User: The target is a hydroxyacid dehydrogenase from Vulcanisaeta: MRILVTVPLTDPDVGPQAMKMLSEVGEVDVRPVTTEQLREIIGDYDAVIVSVWHRITRDVIDAGRKLRVIGTASVGTDHIDVEYAESRGIKVVSAAGASTYSVAEFTFGLLLMMVKRIPENMNRVRGGEWGSLLTPGIELFGKALGVIGFGRIGSYVASIANAFRMRVFAYDPFVDREKFIEVNAVRSENIDDLLKQSDFITIHTSLTRESKSLIGRREVGLMKDGVFIVNTARGEVVDEYAILDGLRNGKIAGYATDVLTGEPPTEESSPLLRAFKRGEIPNLFVTSHIAGVTRESVKRYTLYVVKGVRDALMVIRR

The starting design is a 64-residue minibinder: EEWEATFENMAELALELLKENGLASWYLAILFQHPTSDQYDRSVEAKTKEEFLAVQQEVLDRIR

Where does it sit?

Model: Mostly on target loops. In binder helix 1, F7 nestles among target T6, V7, P8, V30, R31 and P32. Helix 2 reaches target P8, V293, R295 and V298, while the following loop and helix 3 cover target W53, H54 and P32 through T34. All structures and binding effects here are computed predictions, not measurements.

User: F7->E with F32->W would impair recognition of the target. True?

Model: True, recognition is predicted to suffer. Binder F7 fills a largely nonpolar patch and F32 rests on target P8, but the variant cannot be placed reliably. Burying a charge at position 7 is a plausible cause. The starting design remains the incumbent, the best so far.

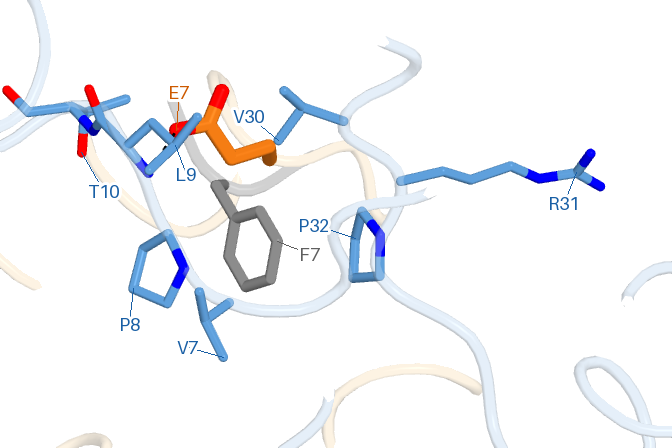
F7->E near target V7, P8, V30 and P32, with the old side chain gray, the new one orange and target residues blue. The close-ups each come from a single predicted structure, whose polar contacts are dashed; the discussion ignores those that don't recur across predictions.

User: What's F32->W with Q33->M likely to do to binding?

Model: Likely enhance it, so both swaps carry forward. In helix 2, tryptophan keeps the contact with target P8. Binder Q33 only grazes the target, whereas methionine lies against target V293, V298 and Y301. A flexible nonpolar chain probably suits that hydrophobic surface, though either swap could contribute.

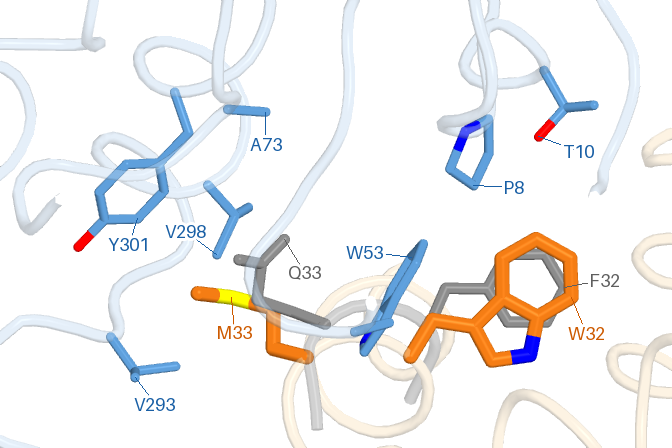
Q33->M and F32->W with target P8, W53, V293, V298 and Y301.

User: Is binding impaired by F7->W, E8->K, A11->V and Y40->F?

Model: Yes, it is predicted to be, and the incumbent stays. In the incumbent, F7 fills its patch, E8 and A11 touch target T10, and Y40 hydrogen-bonds to target T6 and the V33 backbone. The variant has no dependable docking. Larger side chains at binder 7 and 11 may crowd helix 1, but four swaps obscure the cause.

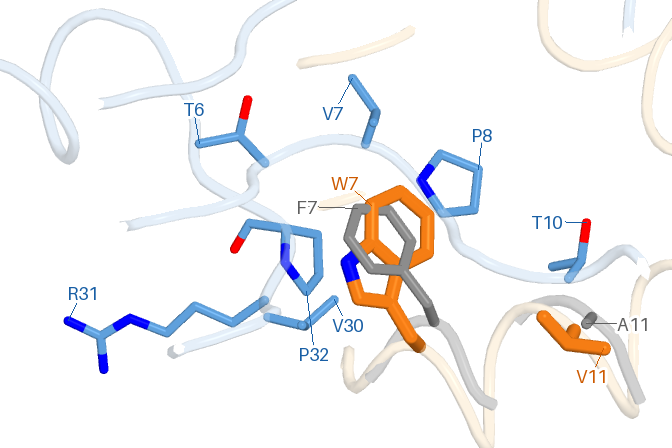
F7->W and A11->V with target P8, T10, V30 and P32.

User: Does a variant with E16->K, P35->M and S37->P retain, exceed or fall short of the incumbent's binding?

Model: It far exceeds it in the prediction and becomes the incumbent. Binder M35, in the loop, still touches target W53 and adds a hydrogen bond to it through its own backbone; unlike proline, methionine has an amide hydrogen to donate. Binder P37 trades serine's hydrogen bond to the W53 backbone for packing on that residue, and may steady the start of helix 3. Position 16 makes no lasting contact either way. The gain plausibly arises around W53, though no swap is isolated.

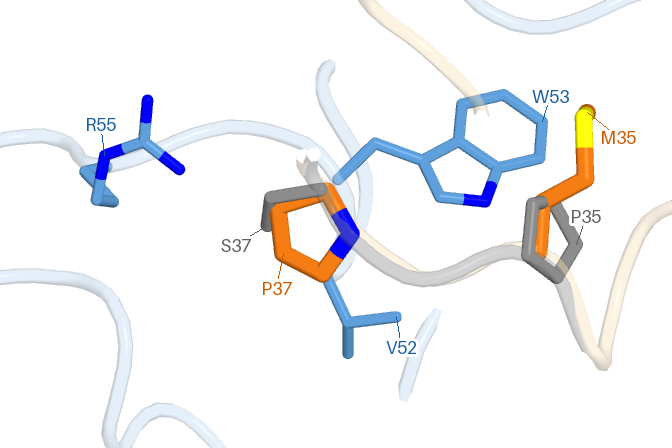
S37->P and P35->M with target V52, W53 and R55.

User: Briefly, what is the expected effect of F7->I, A29->P and V44->M?

Model: Binding is expected to drop sharply. The incumbent's F7 fills its patch, A29 meets target V298, and V44 covers target P32 through T34; their replacements cannot be located with confidence. Proline may disrupt helix 2, and branched isoleucine may substitute poorly for a flat ring.

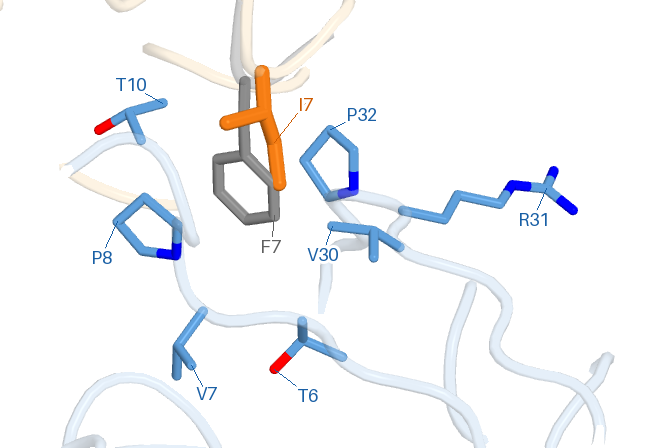
F7->I with target T6, P8, V30 and P32.

User: Are F7->A, E8->T and M35->Y likely to make the binder stickier?

Model: No, likely far less sticky. Of the whole patch around binder F7, alanine reaches only target P32, probably leaving a gap. Binder T8 loses a faint touch on target T10, and Y35 stays against target W53 without the backbone hydrogen bond. Binder Y40's bond to target T6 shifts to that residue's backbone.

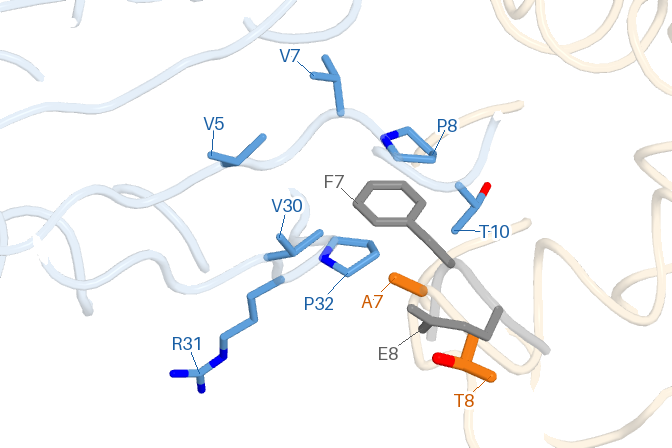
F7->A and E8->T with target P8, T10, V30 and P32.

User: A5->M, F7->L, M33->R and E45->S would impair recognition. True?

Model: True, severely, by prediction. No trustworthy arrangement emerges, so only the old contacts offer clues. Leucine lacks binder F7's ring, arginine brings charge where M33 meets target V298 and Y301, and serine shortens the side chain touching target T34. Binder A5 only brushes target P32.

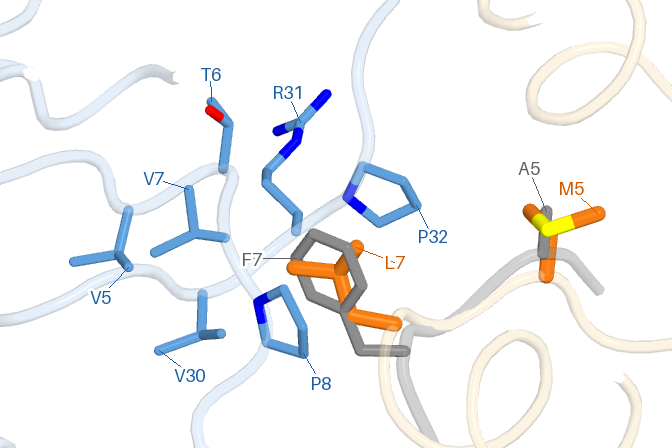
F7->L and A5->M with target V7, P8, V30 and P32.

User: What are A5->M, M10->L and M33->F likely to do?

Model: Likely diminish binding greatly. Binder M5 gains fuller contact with target P32, and L10 keeps methionine's contact there. Binder F33 holds target Y301 but exchanges V298 for V293. A rigid ring may fit less well than methionine, although these modest shifts hardly explain so large a loss.

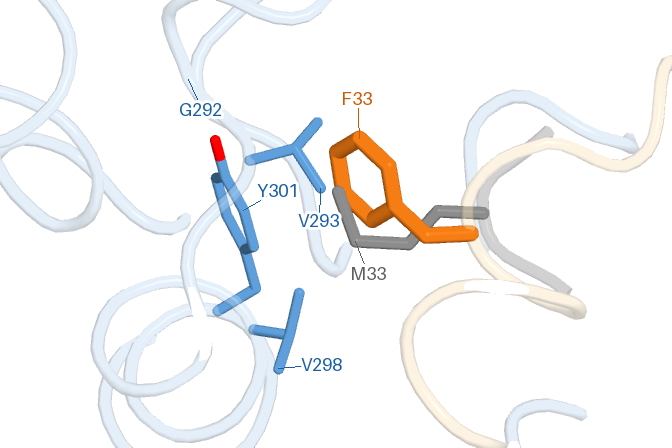
M33->F with target V293, V298 and Y301.

User: Is binding impaired by A5->M with F7->E?

Model: Yes, heavily in the prediction. The binder again has no reliable placement with glutamate at 7. Since its A5 is peripheral and its F7 is surrounded by target residues, trading the ring for a charge is the likelier cause.

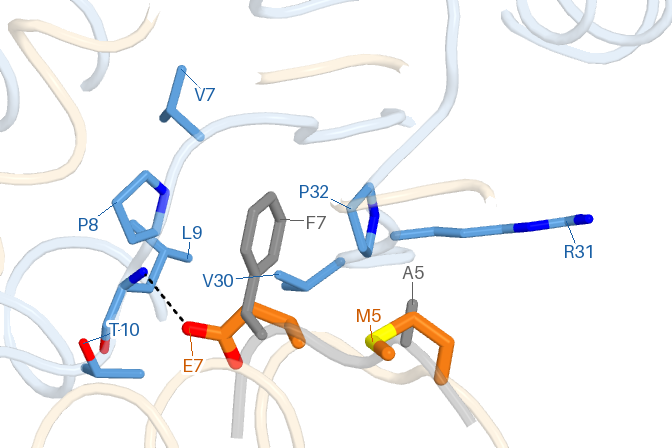
F7->E and A5->M with target V7, P8, V30 and P32.

User: Determine whether E4->K, K19->E, W32->M and P37->S together retain, exceed or fall short of the incumbent's binding.

Model: They are predicted to fall short. Binder S37 regains its hydrogen bond to the backbone of target W53, and M32 touches target P8 and W53. However, the backbone bonds that the incumbent's W32 and M35 make to W53 both vanish, suggesting that W32 and P37 help position this stretch. Binder positions 4 and 19 stay off the interface.

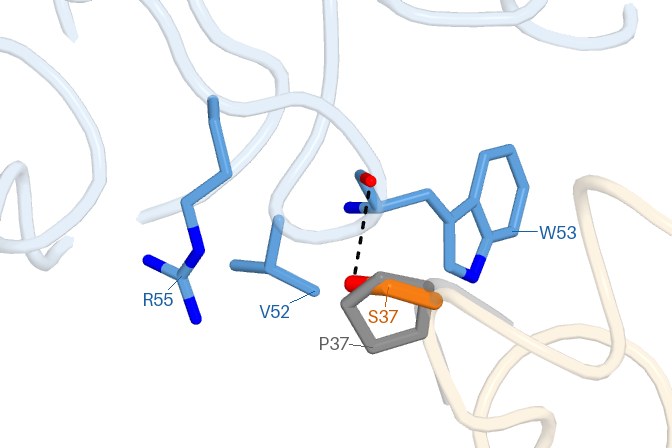
P37->S with target V52, W53 and R55.

User: In short, what is the expected effect of E1->M, A5->I, M33->E and Q56->M?

Model: Much weaker binding is expected. Binder E33 lies against target V293 and Y301 instead of V298 and Y301, and a carboxylate probably pays to shed water there. Binder I30 loses target V293, and W32's backbone bond to target W53 gives way to packing. Binder I5 gains contact with target P32, while positions 1 and 56 have no steady partner.

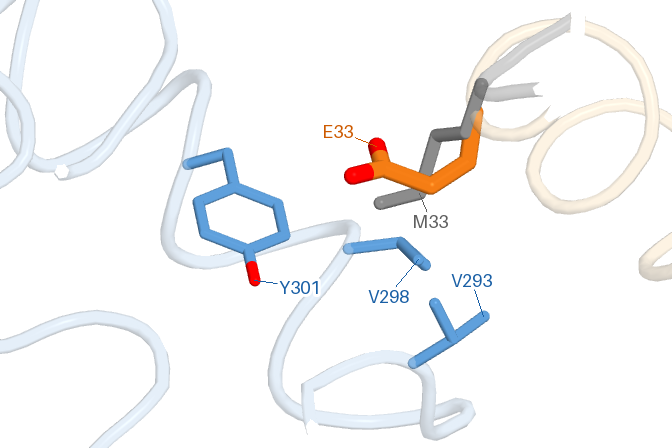
M33->E with target V293, V298 and Y301.

User: Are L15->T, Y27->Q, H34->S and Y40->F likely to make the binder stickier?

Model: Yes, likely stickier, and all four join the incumbent. Binder F40 keeps its ring against target W53 and H54 but gives up target V33 and both of tyrosine's hydrogen bonds, so the hydroxyl appears dispensable. Binder I30 also slips from target V293. Positions 15, 27 and 34 have no persistent contact just before or after the swaps, so the contacts leave the gain unexplained.

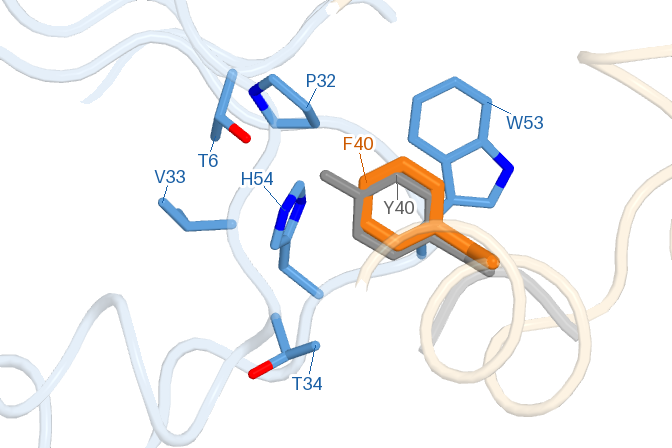
Y40->F with target T6, V33, W53 and H54.

User: M10->V with I30->K would impair recognition. True?

Model: True, and the predicted loss is large. The shorter valine in helix 1 no longer reaches target P32. In helix 2, I30 skims target V293 and V298, while lysine skims target S288, H289, I290 and V293. Lost packing and a charge without a firm partner could both matter.

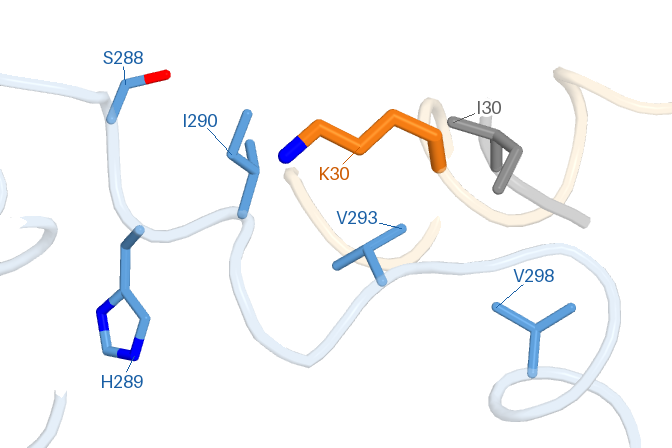
I30->K with target S288, H289, I290, V293 and V298.

User: What are F7->S, E8->N and F40->I likely to do?

Model: Likely weaken binding a great deal. The variant's position on the target is uncertain. It lacks both the binder ring beside target P8 and P32 and the one against target W53 and H54, which probably matters more than binder E8's glancing contact with target T10.

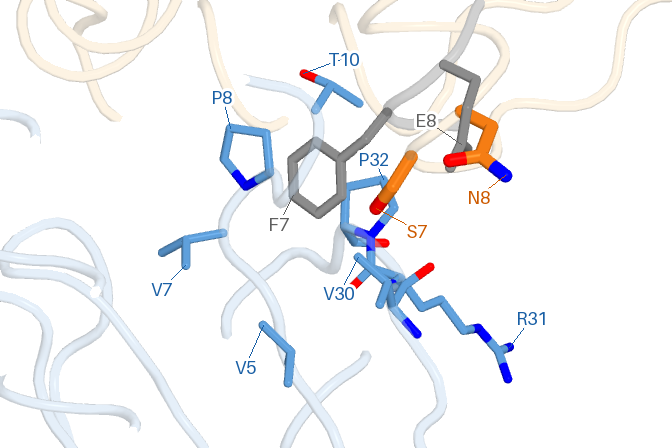
F7->S and E8->N with target P8, T10, V30 and P32.

User: Is binding impaired by A5->L, I30->M, F40->I and V44->I?

Model: Yes, modelled binding is far poorer. Binder I40 keeps target W53 but loses H54, while I44 matches valine's contacts. Some packing is added: binder L5 on target P32, E8 on T10, M30 on V293 and V298, and M33 on V293. Yet binder A29 loses target V298, M33 loses Y301, and W32 loses its backbone bond to W53. Helix 2 may be shifting, so new contacts need not mean a better fit.

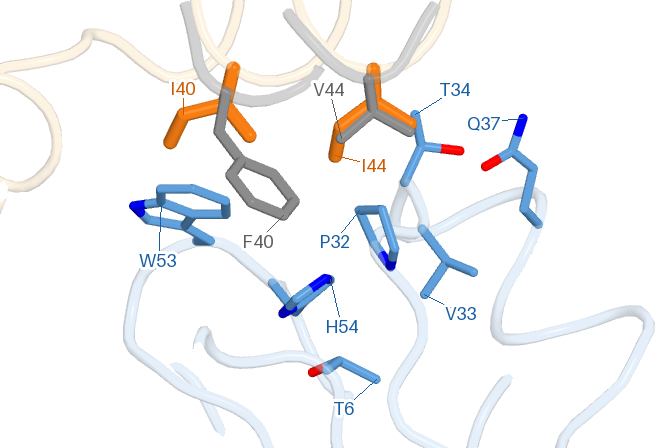
V44->I and F40->I with target P32, V33, T34, W53 and H54.

User: Which design is best overall?

Model: The incumbent carrying L15->T, E16->K, Y27->Q, F32->W, Q33->M, H34->S, P35->M, S37->P and Y40->F. Its interface is confidently modelled, and its predicted binding is far better than the start's: EEWEATFENMAELATKLLKENGLASWQLAILWMSMTPDQFDRSVEAKTKEEFLAVQQEVLDRIR

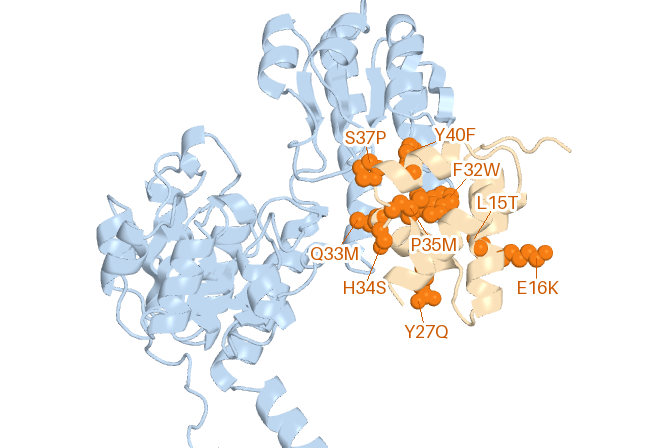
The final complex, target pale blue and binder pale orange, with side chains that differ from the start as orange spheres.

User: What does this target want from a binder?

Model: The predictions favor phenylalanine at binder 7, in the patch around target P8 and P32, with M10 alongside. They favor flexible, nonpolar M33 against target V298 and Y301, next to small A29. Around target W53, they favor backbone hydrogen bonds from binder W32 and M35, proline at 37, and an aromatic ring at 40 that also reaches target H54.

They disfavor every tested replacement of binder F7, charge or a rigid ring at 33, and variants with valine at 10, proline at 29, lysine at 30 or isoleucine at 40. Because the swaps come in groups, each single-position preference is an inference, best supported where it recurs, at 7 and 33.